Researcher: The target is an HhH-GPD domain-containing protein from Candidatus Marsarchaeota group 2.

Target sequence: MGIGQKNASMAVRLLVEWFNVEVSGDRSGIDVSGDRNVLRVFKRLGLIDKEEVGKAIQIARGLNPSYPGALDFPAWAIGIKWCKSKNPECPSCPLGDICPKLL

Starting nanobody sequence: EVKLVESGGGLVQPGGSLRLSCAASGSTSSIRLMGWYRQTPGKQRDLVADILPSGNTEYGDSVKGRFTISRDNTKNTVYLQMNSLKPEDTAVYYCYGLSGDYNEYWGQGTQVTVSS

In silico complex, binder last:
Amino acid sequence: MGIGQKNASMAVRLLVEWFNVEVSGDRSGIDVSGDRNVLRVFKRLGLIDKEEVGKAIQIARGLNPSYPGALDFPAWAIGIKWCKSKNPECPSCPLGDICPKLL
Amino acid sequence: EVKLVESGGGLVQPGGSLRLSCAASGSTSSIRLMGWYRQTPGKQRDLVADILPSGNTEYGDSVKGRFTISRDNTKNTVYLQMNSLKPEDTAVYYCYGLSGDYNEYWGQGTQVTVSS
Repeated sequence: MGIGQKNASMAVRLLVEWFNVEVSGDRSGIDVSGDRNVLRVFKRLGLIDKEEVGKAIQIARGLNPSYPGALDFPAWAIGIKWCKSKNPECPSCPLGDICPKLL
Repeated sequence: EVKLVESGGGLVQPGGSLRLSCAASGSTSSIRLMGWYRQTPGKQRDLVADILPSGNTEYGDSVKGRFTISRDNTKNTVYLQMNSLKPEDTAVYYCYGLSGDYNEYWGQGTQVTVSS
């Protein structure tokens, strides 16, 4: 079970809004990183099928083209605090209502 | 770099109230998420409450309805109002933060003791 296009867009909006990511100027050339937490969160959300930075960059550019890198810190924070490598805390995760939880 | 300093802990009777504060200093403009964890001897730290940059809050199950987290962004300070305190709330309370520099920060802890 993957994430639908509507829920993928909702996840992006929630991450940007909940973490108050500042968006000014042209940042279309700034991508997400290959951080393990970012890749794990992207994969478990169903945004990518493998934890590969190239795939995360491509999907972020499609979902948030004016600033693809805006997703980087929020995804990292979700991974550190909730979507942990072991024993993820999905019931309390901010994205829990829309996440397919592909653990 | 960020430093978190807790205050407001102490001894209180069951049913009483305390208000904890945590002030962030240093490169505080980068602090995004703030919250509180607590720990009793021999156990892991448990989530008490956190507050996202948007203002959204989350609480541990055992404290819902009794504790309230709030944040003053102009002072880079997070507060925990603890009402209807019970002996099982006795713990060291740690301030917690996630910063835009991709680091976790912890305070030194402040003791809260609920006892007759």

Modeller: Every structure and every effect on binding here comes from computation, not from experiment.

Researcher: The first variant changes the binder's tyrosine 102 to histidine, numbering straight along the chain. This CDR3 tyrosine hydrogen-bonds to the target's Asp72 and the backbone of Phe73, and lies against Phe73 and Trp76. Does the change improve predicted binding?

Modeller: Yes, an improvement, and this becomes the reference. His102 gives up Phe73 but keeps Asp72 and Trp76, and adds a hydrogen bond to the target's Asp35. A few contacts shift elsewhere. The smaller ring, with its two nitrogens, probably suits a spot flanked by acidic side chains.

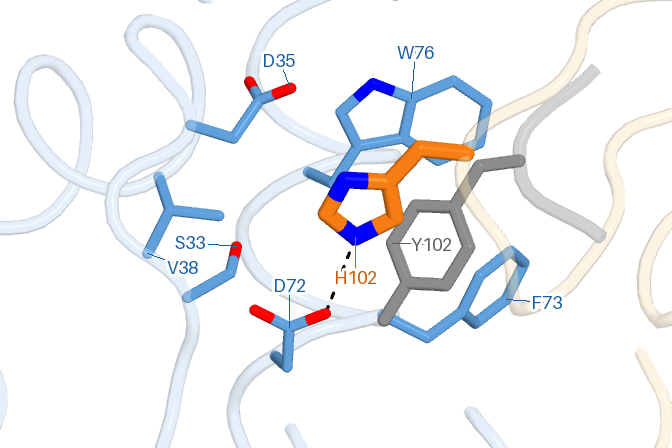
Tyrosine 102 to histidine near the target's Asp35, Asp72, Phe73 and Trp76, with the old side chain gray, the new one orange and target residues blue. These views use one predicted model apiece and draw its polar contacts as dashes; some don't hold up in repeat predictions, and the text doesn't count them.

Researcher: Serine 99 in CDR3 only grazes the target's Phe73 and Trp76. Is serine 99 to phenylalanine a predicted gain, a loss or neutral?

Modeller: A loss, so the serine stays. The phenylalanine hardly reaches those rings either, and CDR2 actually gains contacts, so the contacts don't explain the result. The loop may need a small residue here.

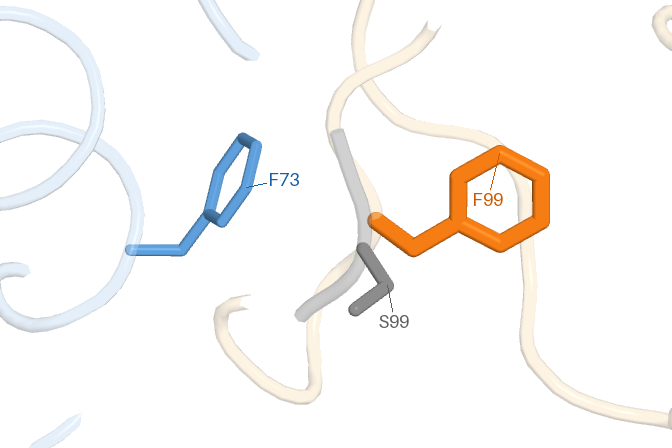
Serine 99 to phenylalanine, beside the target's Phe73.

Researcher: Tyrosine 96, at the base of CDR3, brushes the target's Ile80 and Lys81. Does modelled binding survive tyrosine 96 to methionine intact?

Modeller: Yes, intact, though no better, so the reference stands. Met96 makes only glancing contact with Lys81. The tyrosine seems to contribute little in this design that another large side chain cannot supply.

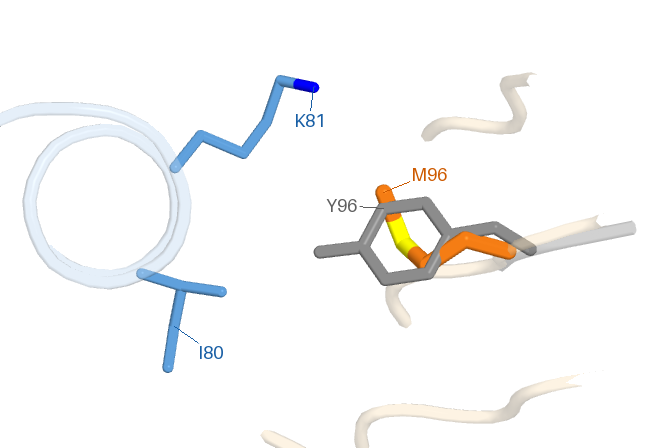
Tyrosine 96 to methionine, with the target's Ile80 and Lys81.

Researcher: Leucine 98 in CDR3 nestles against the target's Phe73, Trp76 and Ile80. Does leucine 98 to tyrosine make this a weaker binder in the prediction?

Modeller: Yes, far weaker, and the leucine stays. The variant has no reliable docked arrangement, so I cannot describe new contacts. Leucine probably fits this hydrophobic patch closely, leaving no room for a long, rigid ring with a polar tip.

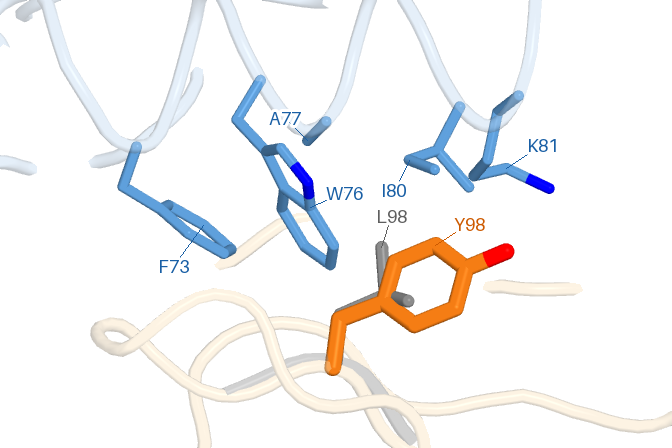
Leucine 98 to tyrosine, among the target's Phe73, Trp76, Ala77, Ile80 and Lys81.

Researcher: Proline 53 in CDR2 has no consistent contact with the target in the current reference. Is proline 53 to asparagine expected to improve binding?

Modeller: No, it is neither better nor worse, and the proline is kept. Asn53 rests against the target's Val21, but that apparently adds little. The loop seems to manage without proline's rigidity.

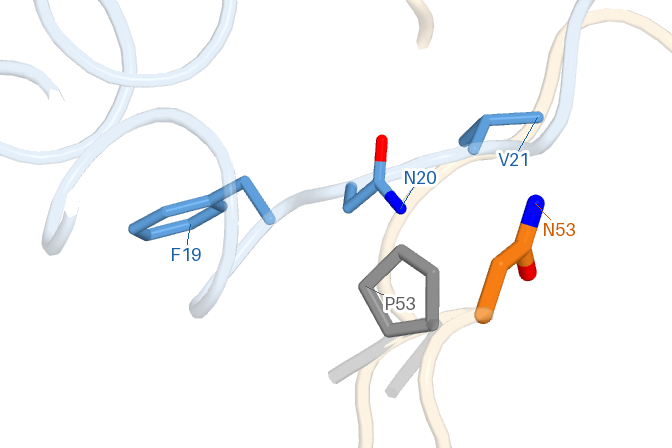
Proline 53 to asparagine, near the target's Phe19, Asn20 and Val21.

Researcher: Asparagine 103 in CDR3 just skims the target's Trp76. How would you label asparagine 103 to serine for predicted binding: gain, loss or neutral?

Modeller: Neutral, so it is not carried forward. Serine skims Trp76 in the same way. One small polar residue replaces another at the margin of the interface, where probably little is at stake.

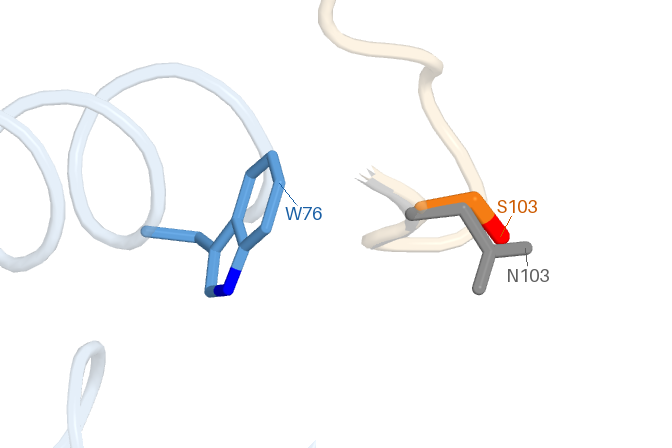
Asparagine 103 to serine, beside the target's Trp76.

Researcher: Back to the binder's Ser99 and its faint contact with the target's Phe73 and Trp76. Does computed binding hold up after serine 99 to glutamine?

Modeller: No, it weakens sharply, and no trustworthy complex emerges. Serine stays. An aromatic and a polar replacement have both done harm, and both are larger than serine. I infer that this position matters for the shape of CDR3 more than for direct contact.

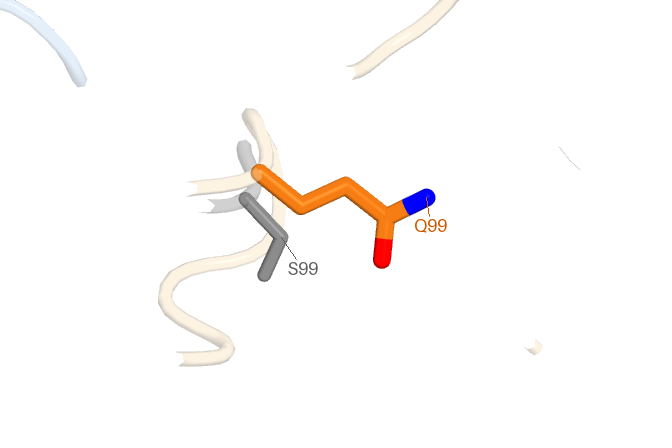
Serine 99 to glutamine, with no target residue near enough to be drawn.

Researcher: Leucine 52 in CDR2 sits against the target's Trp18 and Phe19. Is the binder predicted to be weaker with leucine 52 to phenylalanine?

Modeller: No, stronger, and this is the new reference. Phe52 keeps both contacts and also reaches the target's Trp82. Nearby, the binder's Ser54 gains a backbone hydrogen bond with Trp18. A broad, flat ring probably fills this aromatic cluster more completely than leucine does.

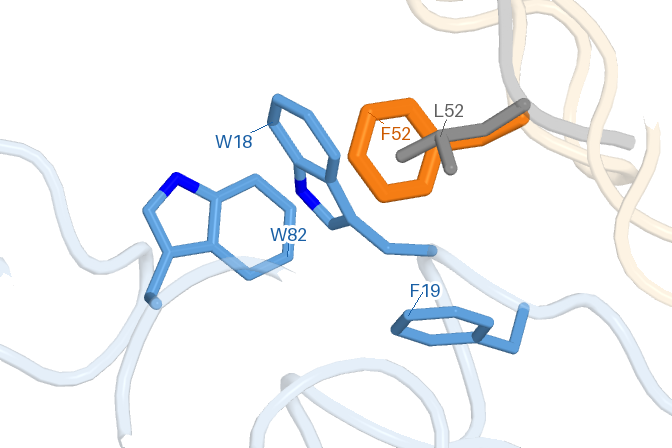
Leucine 52 to phenylalanine, among the target's Trp18, Phe19 and Trp82.

Researcher: The binder's Asn103 still only brushes the target's Trp76. Does asparagine 103 to glutamate bring a predicted improvement?

Modeller: No, binding comes out about the same, and the asparagine remains. Glu103 is equally peripheral, and its charge finds no partner. The binder's Tyr96 and Glu104 pick up contacts without apparent benefit. As the serine variant suggested, this position looks tolerant.

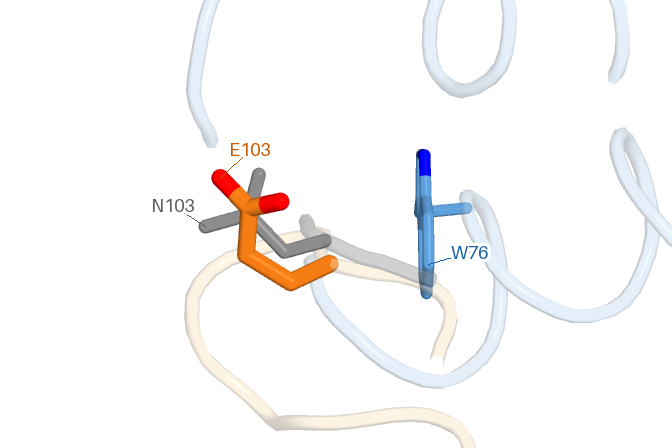
Asparagine 103 to glutamate, next to the target's Trp76.

Researcher: Glutamate 58 in CDR2 now has only slight contact with the target's Trp82 and Ser92. Is glutamate 58 to leucine a gain, a loss or neutral in the model?

Modeller: A gain, and it becomes the reference. Leu58 settles against the target's Trp18, Trp82 and Pro94. The binder's Phe52 also reaches Pro94, and its Pro53 forms a backbone hydrogen bond to the target's Asn20. These largely nonpolar rings probably prefer a stretch of hydrocarbon to a carboxylate, which is costly to take out of water.

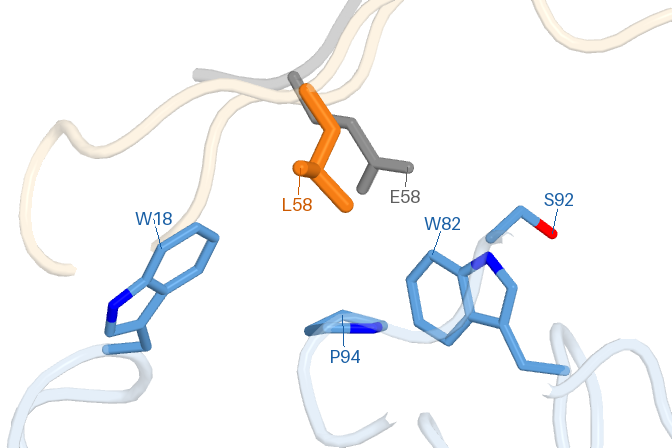
Glutamate 58 to leucine, with the target's Trp18, Trp82, Ser92 and Pro94.

Researcher: The binder's Phe52 now touches the target's Trp18, Phe19, Trp82 and Pro94. Does predicted binding come through phenylalanine 52 to arginine intact?

Modeller: No, it weakens greatly, so phenylalanine stays. The variant cannot be placed on the target with any certainty. Arginine can stack on aromatic rings, but here it would probably bury a charge with no acidic partner while giving up the phenyl ring's fit.

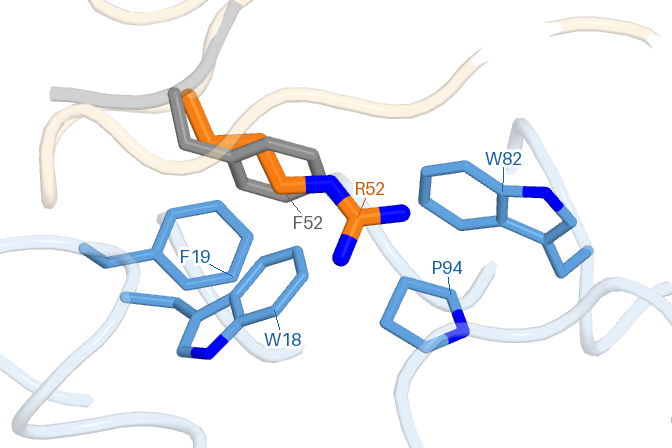
Phenylalanine 52 to arginine, overlaid on the reference's pose, with the target's Trp18, Phe19, Trp82 and Pro94.

Researcher: Aspartate 50 in CDR2 forms a salt bridge with the target's Lys81. Is aspartate 50 to tyrosine expected to weaken binding?

Modeller: Yes, by a large margin, and the aspartate is retained. Tyr50 leans on the target's Trp82, but the salt bridge is gone, and the binder's Leu33 and Leu98 lose touch with Lys81. The binder's Glu104 pairs with that lysine instead, without rescuing the result. The short acid probably holds Lys81 where the surrounding residues can enclose it.

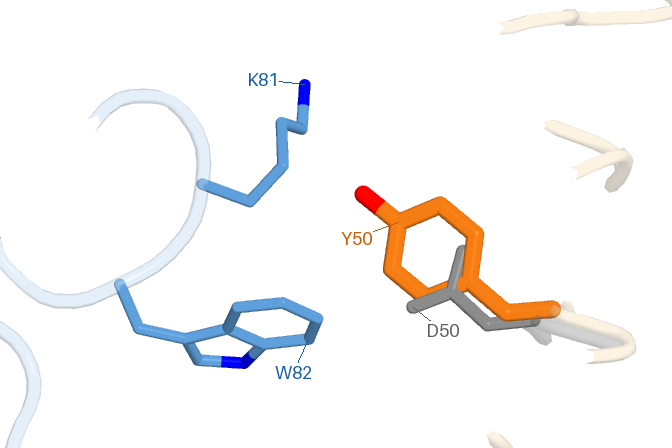
Aspartate 50 to tyrosine, by the target's Lys81 and Trp82.

Researcher: In this reference, the binder's Pro53 rests on the target's Phe19 and Asn20, with a backbone hydrogen bond to Asn20. Does proline 53 to valine improve modelled binding?

Modeller: No, it is neither better nor worse, so the reference stands. Val53 touches the target's Asn20 and Val21. The binder's Arg32 and Asn56 gain hydrogen bonds, while its Phe52 loses the target's Trp82 and Pro94 and its Leu33 loses Lys81. These shifts may roughly cancel.

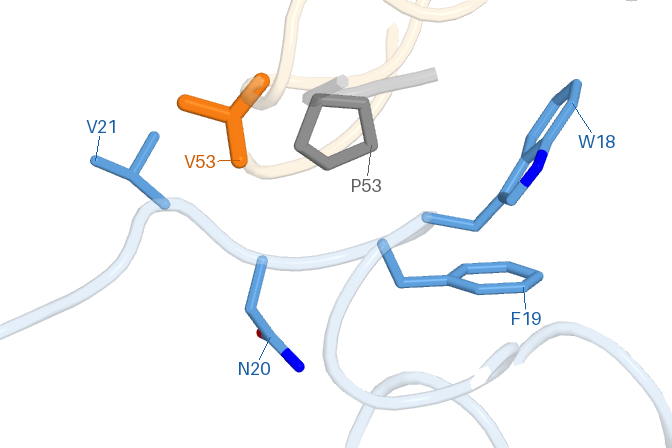
Proline 53 to valine, near the target's Trp18, Phe19, Asn20 and Val21.

Researcher: Serine 54 in CDR2 lies against the target's Trp18 and hydrogen-bonds to its backbone through both side chain and main chain. Would you call serine 54 to aspartate a predicted gain, loss or neutral?

Modeller: A loss, and serine is kept. Asp54 preserves the main-chain bond and the contact with Trp18, but the side-chain bond disappears, and the binder's Phe52 slips off the target's Pro94. Aspartate cannot donate a hydrogen bond as a hydroxyl does. It also meets the target's Glu17, where like charges probably repel.

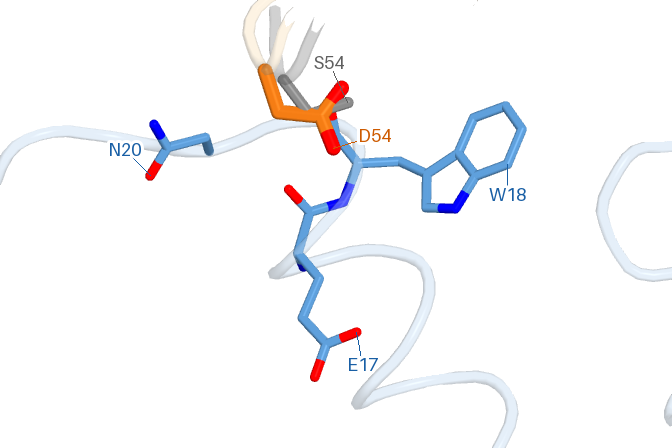
Serine 54 to aspartate, with the target's Glu17, Trp18 and Asn20.

Researcher: Arginine 32 in CDR1 lies against the target's Phe73. Does computed binding survive arginine 32 to tyrosine intact?

Modeller: No, it weakens, so arginine stays. Tyr32 still touches Phe73, but the binder's Phe52 loses the target's Pro94, and its Pro53 loses the bond to Asn20. Arginine's flexibility, or its positive charge near an aromatic ring, may suit this spot, though the local contact alone does not settle it.

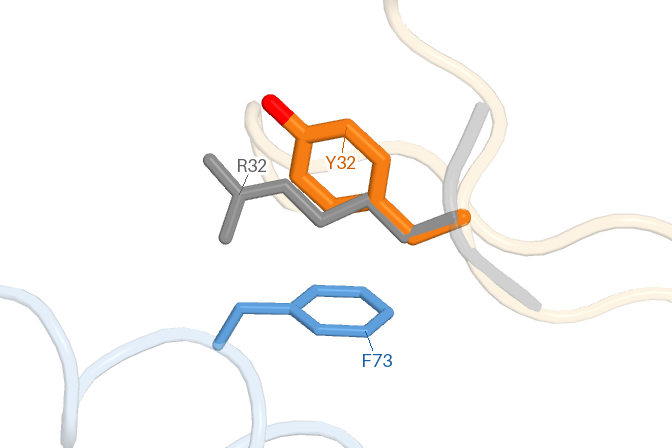
Arginine 32 to tyrosine, against the target's Phe73.

Researcher: The binder's Leu58 covers the target's Trp18, Trp82 and Pro94. Does leucine 58 to lysine make the predicted binding weaker?

Modeller: No, it is essentially unchanged, and leucine remains in the reference. Lys58 loses Trp82 but keeps Trp18 and Pro94, and hydrogen-bonds to the backbone of the target's Ser92. Its carbon chain probably stands in for leucine while its tip finds a polar partner. Unlike the original glutamate, then, a long positive side chain can serve here.

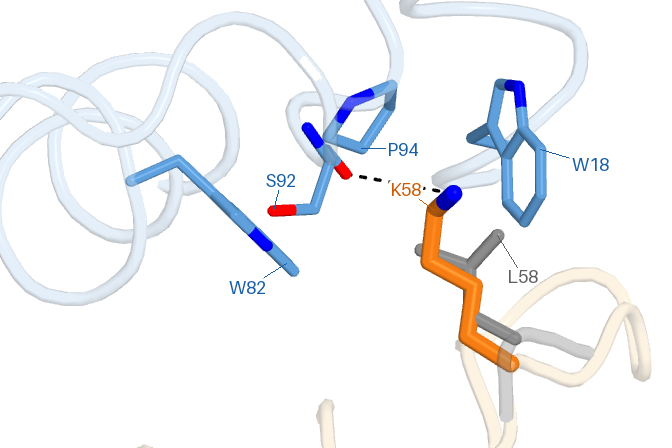
Leucine 58 to lysine, with the target's Trp18, Trp82, Ser92 and Pro94.

Researcher: Take the binder's Phe52 again, amid the target's Trp18, Phe19, Trp82 and Pro94. Is phenylalanine 52 to tyrosine an improvement in the prediction?

Modeller: No, it fares about equally, so phenylalanine is retained. Tyr52 holds on to Trp18 and Phe19 but not Trp82 or Pro94, and a few other binder contacts lapse. Set beside leucine and arginine, this suggests that an uncharged aromatic ring against Trp18 and Phe19 is what counts most.

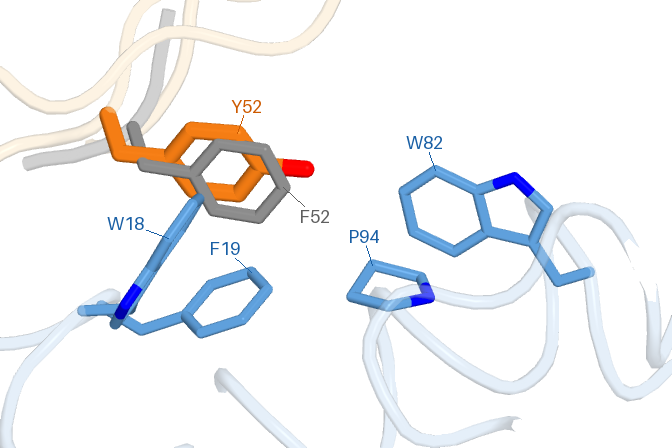
Phenylalanine 52 to tyrosine, among the target's Trp18, Phe19, Trp82 and Pro94.

Researcher: Threonine 57 in CDR2 scarcely meets the target's Trp18. For expected binding, is threonine 57 to leucine a gain, a loss or neutral?

Modeller: Neutral, and the threonine stays. Leu57 is no more engaged with Trp18. The side chain probably points away from the target, where extra hydrophobic surface has nothing to cover.

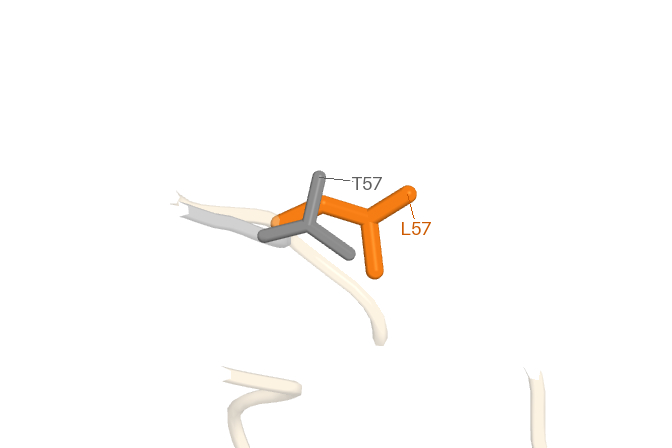
Threonine 57 to leucine, with no target residue within drawing range.

Researcher: Which design comes out best overall?

Modeller: The one carrying tyrosine 102 to histidine, leucine 52 to phenylalanine and glutamate 58 to leucine. It is predicted to bind far better than the starting nanobody, and its modelled interface is a confident one.

Final sequence: EVKLVESGGGLVQPGGSLRLSCAASGSTSSIRLMGWYRQTPGKQRDLVADIFPSGNTLYGDSVKGRFTISRDNTKNTVYLQMNSLKPEDTAVYYCYGLSGDHNEYWGQGTQVTVSS

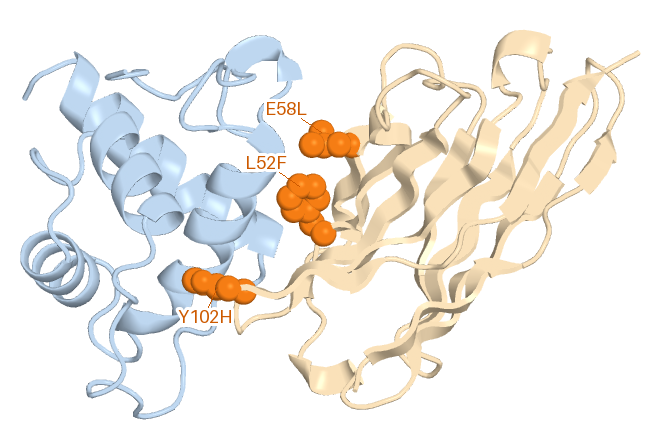
The whole final complex, with the target pale blue, the binder pale orange and the side chains that differ from the start as orange spheres.

Researcher: So what does this target want from a binder?

Modeller: The predictions favor covering the target's Trp18, Phe19, Trp82 and Pro94 with an uncharged aromatic ring at binder position 52, and leucine or lysine at 58. Beside them, the binder's Ser54 offers a hydroxyl to the backbone of Trp18. The target's Lys81 is best met by Asp50, with hydrogen bonds from Tyr96 and the framework's Tyr37 in the final model.

On the CDR3 side, the predictions favor leucine at 98 against the target's Phe73, Trp76 and Ile80, a small serine at 99, and histidine at 102 to link the target's Asp35 and Asp72. In CDR1, arginine is preferred to tyrosine at 32, beside Phe73.

They argue against extra bulk at binder positions 98 and 99, arginine at 52, an acid at 54 or 58, and trading the salt bridge at 50 for a ring. Positions 53, 57, 96 and 103 accept the changes tried, with no predicted benefit.